# A nanobody against the helices and strand edge of YgiN

An exposed helical leucine sits in the middle of this site on the quinol monooxygenase YgiN from Hyphomicrobiales. Around it lie a phenylalanine, a valine and several polar helix residues, and to one side runs a strand bearing two arginines. The binder was a nanobody (VHH) of 112 residues. All the complexes described here were modeled, and every binding outcome is a prediction drawn from them, not a measurement.

Target sequence: MSYIVVARWVAKKEHQGDIERILQEFVPQCLTEPGCRSFVAHQSVERPQEFLLYEHYGEEKDFTDHQATSHFKELVLQRAVPLLESRERVPYRILA

Starting nanobody: EVQLVESGGGLVQAGGSLRLSCVASGIISDDDLLAWYRQPPGNERDWVATIYEDKISYADSVKGRFTVSRDNAKNTLYLQMNSLEPEDTATYYCWDGERMIWGQGTLVTVSS

Residues are numbered sequentially along each chain, not by an antibody scheme. In the starting model, the nanobody's Tyr37, Trp47, Thr50, Trp95 and Trp102 covered the target's Leu77 and Val81 between them. CDR1 touched target Phe72, CDR2 reached Thr64 and Ala68, and CDR3 met Arg87 and Arg89. Each round made one mutation in the best design so far.

## CDR3 between helix and strand

In round 1, W95G was predicted to be severely detrimental to binding. The nanobody's Trp95 had lain against target Leu77 and Val81, and with glycine there the complex could not be modeled with confidence. Removing the whole indole probably left a hole in the hydrophobic surface facing the helix, and may also have loosened the base of CDR3.

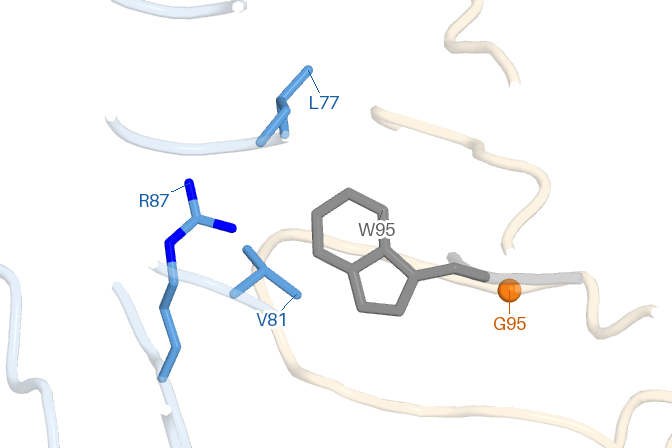
W95G near target Leu77, Val81 and Arg87, with the old side chain in gray, the new one in orange and target residues in blue. These views use one predicted model apiece and draw its polar contacts as dashes; the text follows the consensus of the predictions, so the two can differ.

Round 2 tried E98L, which came out as probably far looser than the starting design. The nanobody's Glu98 had formed a salt bridge with target Arg89, and the leucine variant yielded no reliable binding arrangement. The likely cost was the loss of a negative charge beside the arginines. The starting design stayed in place.

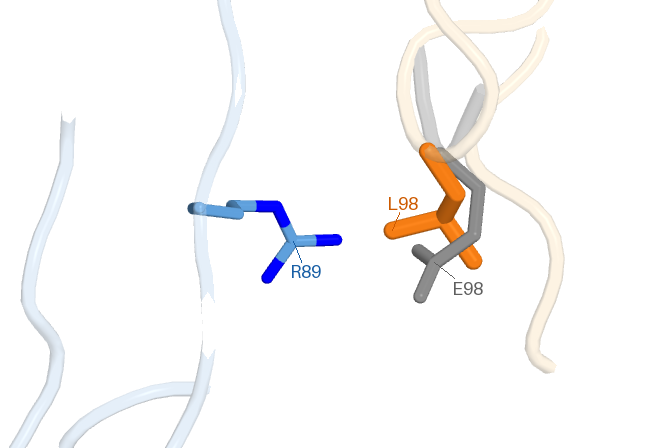
E98L beside target Arg89, with the variant laid onto the earlier design's pose.

The G97M variant of round 3 was expected to lose affinity. The backbone of the nanobody's Gly97 had hydrogen-bonded to target Arg87, whereas methionine lacked that bond and rested against Gln67 and Phe72. Elsewhere, framework Glu44 gained a salt bridge with target Lys12 but came close to the like-charged Glu14. The added packing seemed a poor exchange for a polar link to the strand, and glycine was retained.

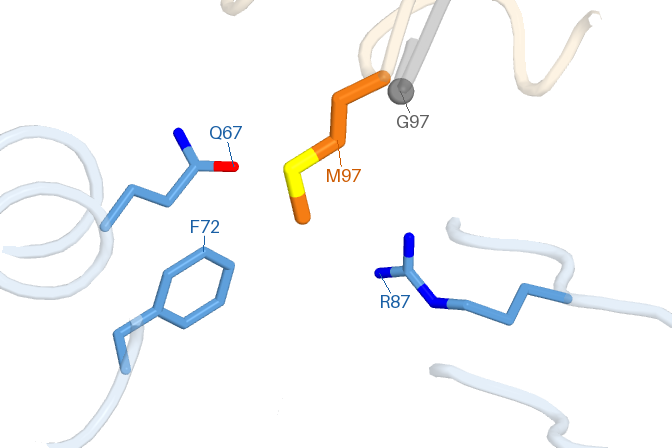
G97M with target Gln67, Phe72 and Arg87.

## Around Phe72 and Arg87

Round 4 modeled L33W in CDR1, and it appeared to leave binding about unchanged. Leucine had touched target Phe72, and tryptophan extended that contact to Gln67 and Leu77. The nanobody's Asp46 and the Trp47 backbone gained hydrogen bonds to target Gln78, but its Thr50 came off Leu77 and its Tyr52 came off Thr64. Gains and losses may simply have canceled, and leucine stayed.

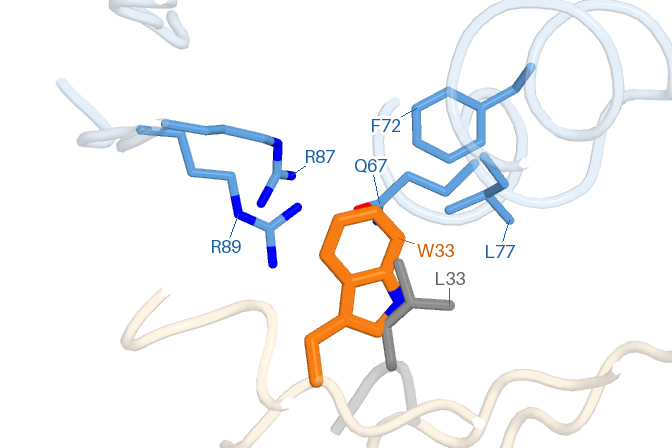
L33W among target Gln67, Phe72, Leu77, Arg87 and Arg89.

G97D, in round 5, was computed to be beneficial. Where glycine had offered only a backbone hydrogen bond to target Arg87, aspartate made salt bridges with both Arg87 and Arg89, along with a backbone bond to Arg89. A short acidic side chain is a natural partner for neighboring guanidinium groups.

The rest of the nanobody shifted too: Leu33 picked up target Leu77, Trp47 and Trp95 let go of it, and Tyr52 left Thr64. Glu44 again approached target Lys12 and Glu14, but it had also done so with methionine, so the new charge pairing at 97 was the likelier source of the gain. This became the best design so far.

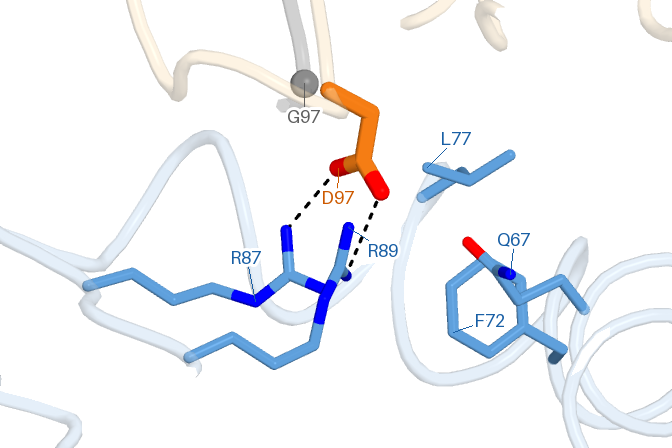
G97D with target Arg87 and Arg89, alongside Gln67, Phe72 and Leu77.

## CDR2 along the helical face

Round 6 introduced Y52K, and the model pointed to much looser binding. In the G97D design, the nanobody's Tyr52 hydrogen-bonded to target Gln67 and lay across Gln67 and Ala68. Lysine kept only the packing against Gln67. A flexible, charged chain was presumably a poor substitute for a flat ring on this stretch of helix, and it was discarded.

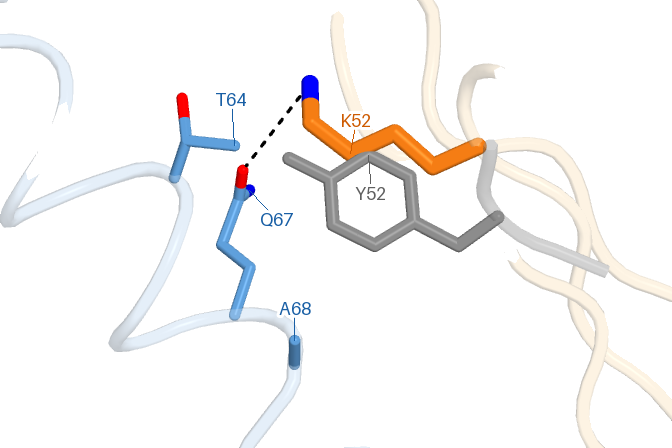
Y52K facing target Thr64, Gln67 and Ala68.

In round 7, the S57N variant was predicted to give up affinity. The nanobody's Ser57 had only grazed target Lys73, while asparagine both leaned on it and hydrogen-bonded to it. At the same time, the bond from Tyr52 to target Gln67 disappeared. This may have reflected a small displacement of CDR2, though the contacts did not establish a cause. Serine was kept.

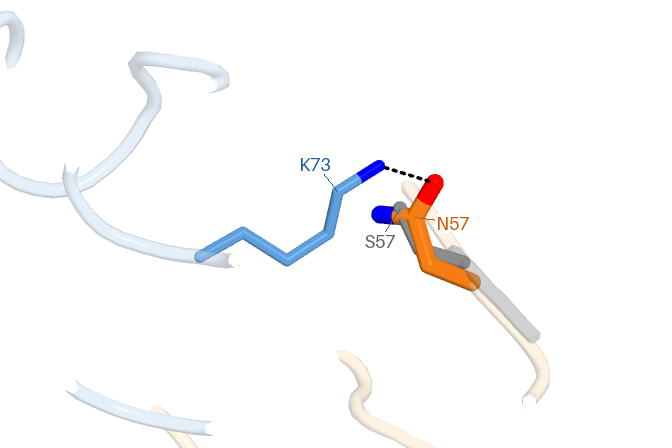
S57N next to target Lys73.

Y52F was modeled in round 8 and appeared to enhance binding. Without the hydroxyl, the hydrogen bond to target Gln67 was gone, but the ring now covered Thr64 as well as Gln67 and Ala68. That suggested the ring's fit mattered more than the bond, which also made the same bond's loss a doubtful explanation for round 7. The best design so far now carried G97D/Y52F.

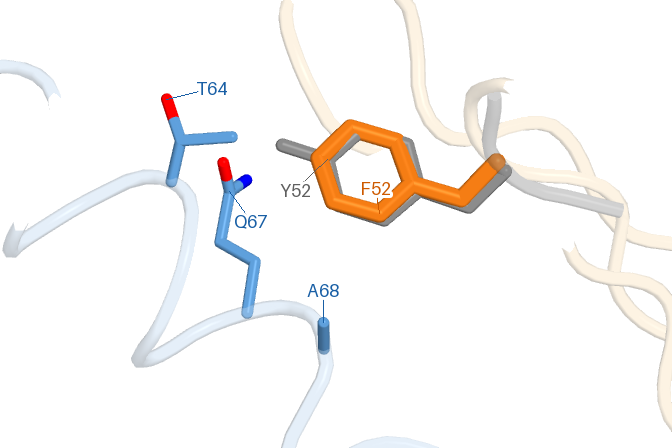
Y52F against target Thr64, Gln67 and Ala68.

For predicted binding, round 9's F52W was detrimental. Tryptophan touched the same target residues as phenylalanine, but the nanobody's Leu33 lost target Phe72 and its Thr50 lost Leu77. The larger ring may have propped neighboring side chains away from the surface. Of the residues tried at 52, phenylalanine seemed the closest fit, and it remained.

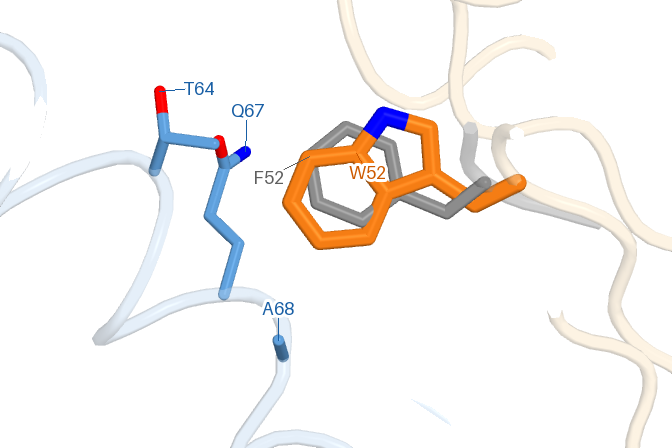
F52W against target Thr64, Gln67 and Ala68.

## The strand arginines and the rim of the site

Round 10 brought D97L, which probably bound far more loosely than the best design so far. Leucine packed against target Phe72 and Arg87, giving up aspartate's salt bridges and its backbone bond to Arg89. The nanobody's Glu44 also lost a hydrogen bond to target His15 and its Met100 left Arg89, while Ser57 settled against Lys73. As with methionine, hydrophobic contact apparently could not replace polar pairing here, so aspartate stayed.

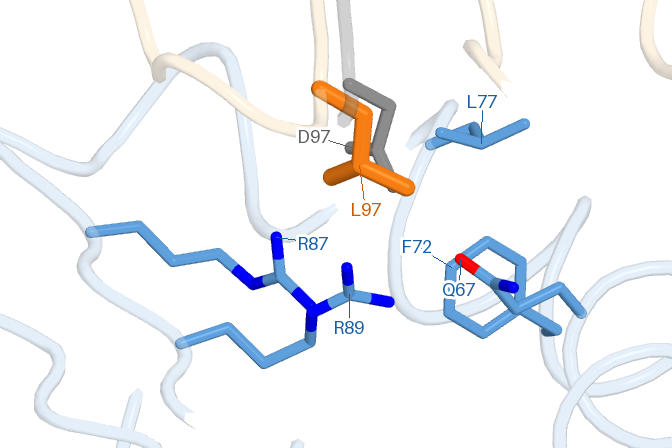
D97L among target Gln67, Phe72, Leu77, Arg87 and Arg89.

The E53Q variant in round 11 was expected to keep about the same affinity. Both glutamate and glutamine at this CDR2 position merely brushed target Thr64, so the charge probably had little to do at the interface. A new hydrogen bond from the nanobody's Lys55 to the backbone of target Ala68 brought no evident benefit, and the mutation was not adopted.

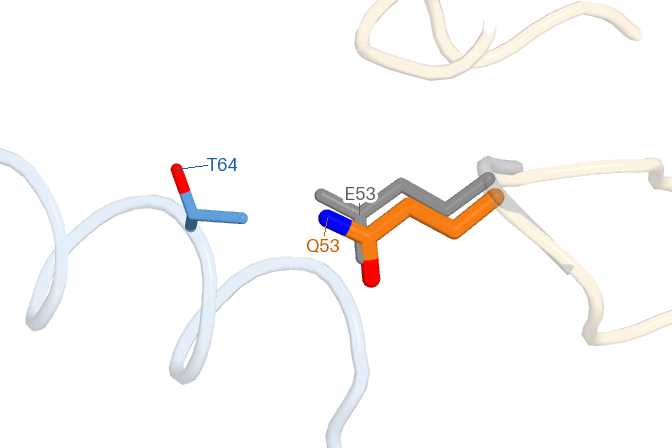
E53Q near target Thr64.

In round 12, M100S appeared to strengthen binding in the model. The nanobody's Met100 had stretched along target Arg87, Glu88 and Arg89. Serine touched only Arg87 but hydrogen-bonded to it, and the backbone of the nanobody's Asp97 gained a bond to Arg87 as well. A small polar residue plausibly let CDR3 sit more snugly against this charged strand. G97D/Y52F/M100S became the best design so far.

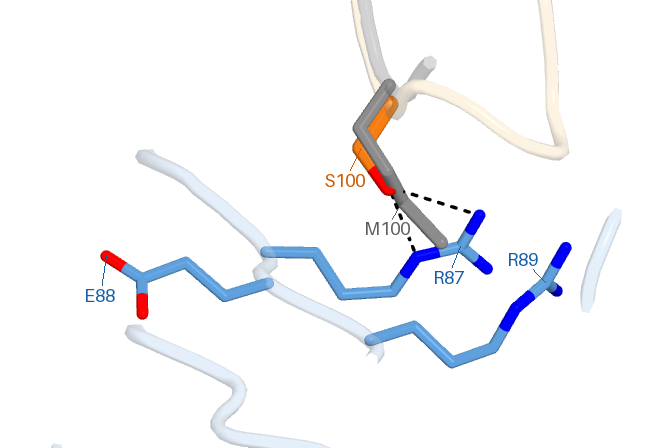
M100S along target Arg87, Glu88 and Arg89.

E98D, in round 13, was computed to be neutral. By then the nanobody's Glu98 had only marginal contact with target Arg89, and aspartate made a salt bridge to it plus a hydrogen bond to Gln67. With Asp97 already engaging Arg89, another partner may have added little. Unlike the leucine of round 2, tested before Asp97 was present, this mutation also preserved the charge. Glutamate was left in place.

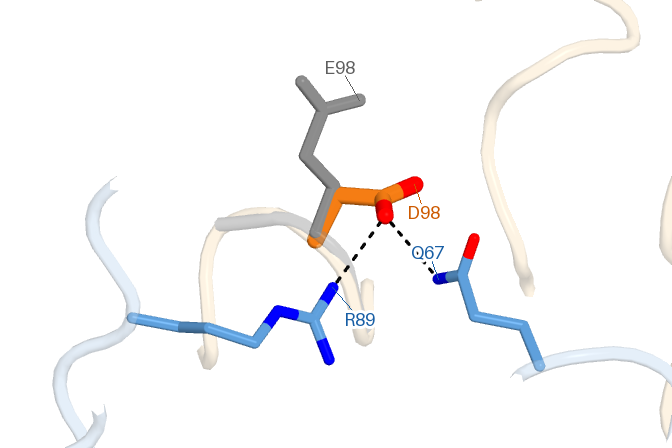
E98D with target Gln67 and Arg89.

## From Gln67 to Leu77

Round 14 tested L33M, whose predicted binding was hard to distinguish from that of the best design so far. Methionine kept leucine's contacts with target Phe72 and Leu77 and added Gln67. As with tryptophan, a longer reach earned nothing appreciable, and leucine was retained.

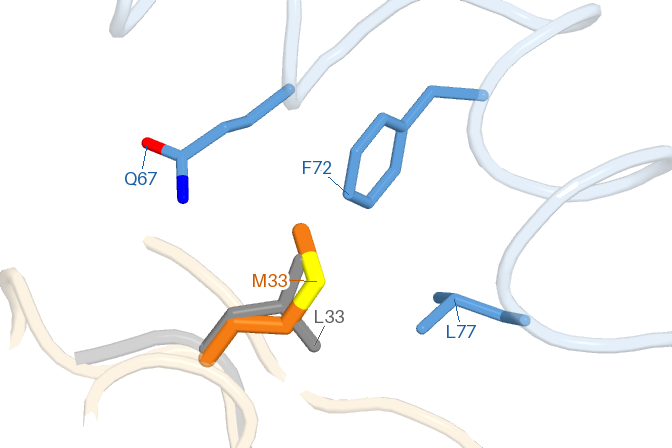
L33M with target Gln67, Phe72 and Leu77.

The L33N variant of round 15 was expected to hold roughly the same affinity. Asparagine lost target Phe72, stayed on Leu77 and hydrogen-bonded to the backbone of Gln67. The nanobody's Asp31 and Asp97 gained packing against target Thr64 and Leu77, respectively, while its Trp47 left Lys73 and its Phe52 left Thr64. Position 33 thus seemed able to trade one kind of contact for another. Leucine stayed.

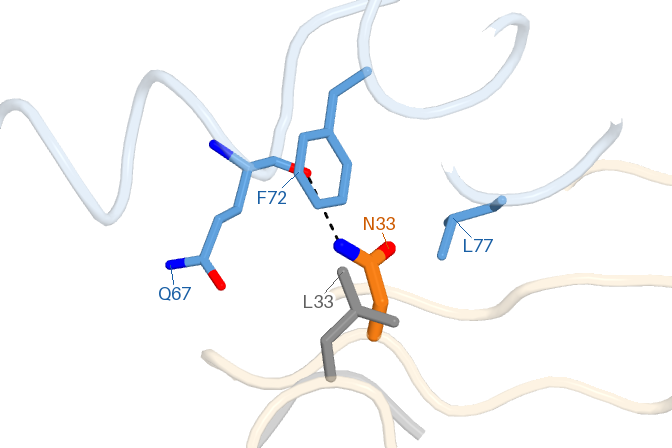
L33N with target Gln67, Phe72 and Leu77.

Round 16 modeled D97I, and it appeared to impair binding severely. Isoleucine kept a backbone hydrogen bond to target Arg87 and packed against Gln67 and Phe72, but the salt bridges and the backbone bond to Arg89 vanished. The nanobody's Ser100 lost its bond to Arg87, its Leu33 lost Phe72, and its Arg45 came near the like-charged target Lys12. Renewed packing of Trp47 and Trp95 on target Leu77 did not compensate. This again pointed to the carboxylate as the valuable feature at 97, and aspartate remained.

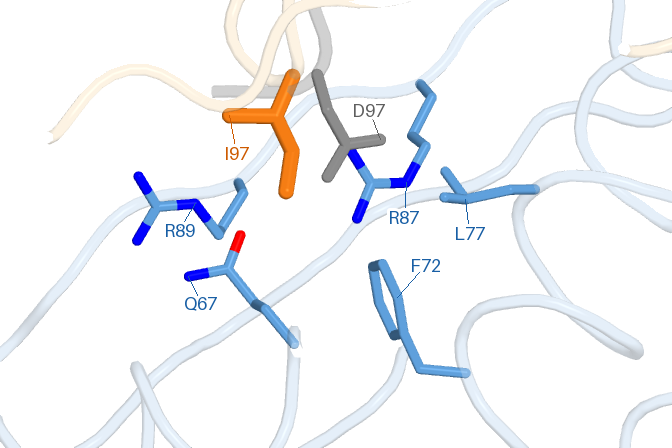
D97I among target Gln67, Phe72, Leu77, Arg87 and Arg89.

In round 17, S57D was neutral for predicted binding. Aspartate replaced serine's glancing contact with target Lys73 by packing and a salt bridge. A charge pair at the rim may only just repay the cost of shedding water. Since neither asparagine nor aspartate had helped, engaging this lysine from position 57 seemed to offer little, and serine was kept.

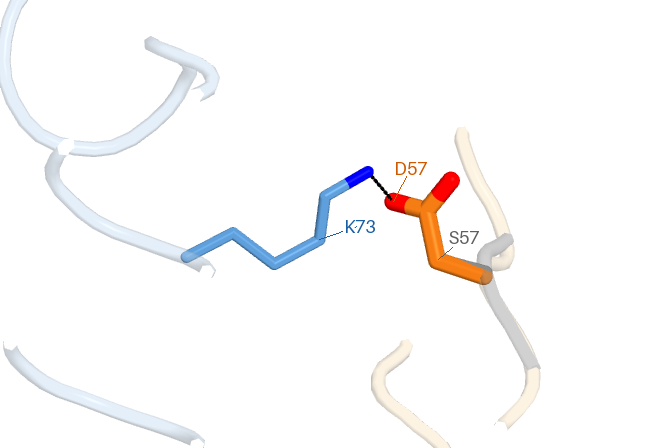
S57D next to target Lys73.

## The assembled interface

The best design overall carried Y52F/G97D/M100S. It was predicted to bind far better than the starting nanobody, and its interface was modeled with confidence.

Final nanobody: EVQLVESGGGLVQAGGSLRLSCVASGIISDDDLLAWYRQPPGNERDWVATIFEDKISYADSVKGRFTVSRDNAKNTLYLQMNSLEPEDTATYYCWDDERSIWGQGTLVTVSS

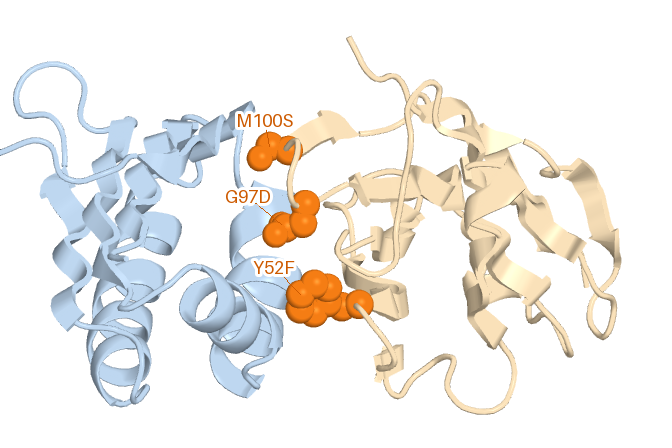
The whole final complex, with the target in pale blue, the nanobody in pale orange and the side chains that differ from the start as orange spheres.

## What YgiN wants from a binder

The predictions favored hydrophobic cover over the helices and acidic or small polar groups against the strand. In the final model, the nanobody's Leu33, Tyr37, Thr50, Trp95 and Trp102 together covered target Leu77 and Val81, with Tyr37 also hydrogen-bonding to the Leu77 backbone. Trp47 lay against target Lys73 and Gln78, and Glu44 reached Lys12 and His15. Of these nanobody residues, only Leu33 and Trp95 were varied: position 33 accepted large, flexible or polar replacements, whereas 95 appeared to need its bulk.

Against target Arg87 and Arg89, the models favored aspartate at nanobody position 97, either acidic residue at 98, and a small hydrogen-bonding serine at 100. Over target Thr64, Gln67 and Ala68, they preferred a plain phenyl ring at 52. The mutations at 53 and 57 offered no predicted gain.

The choices the predictions disfavored were aliphatic side chains at 97 or 98, glycine at 95, lysine or an oversized ring at 52, and asparagine at 57. Extra contacts alone were a poor guide, and the computed gains came where a side chain's charge and size matched the surface it faced.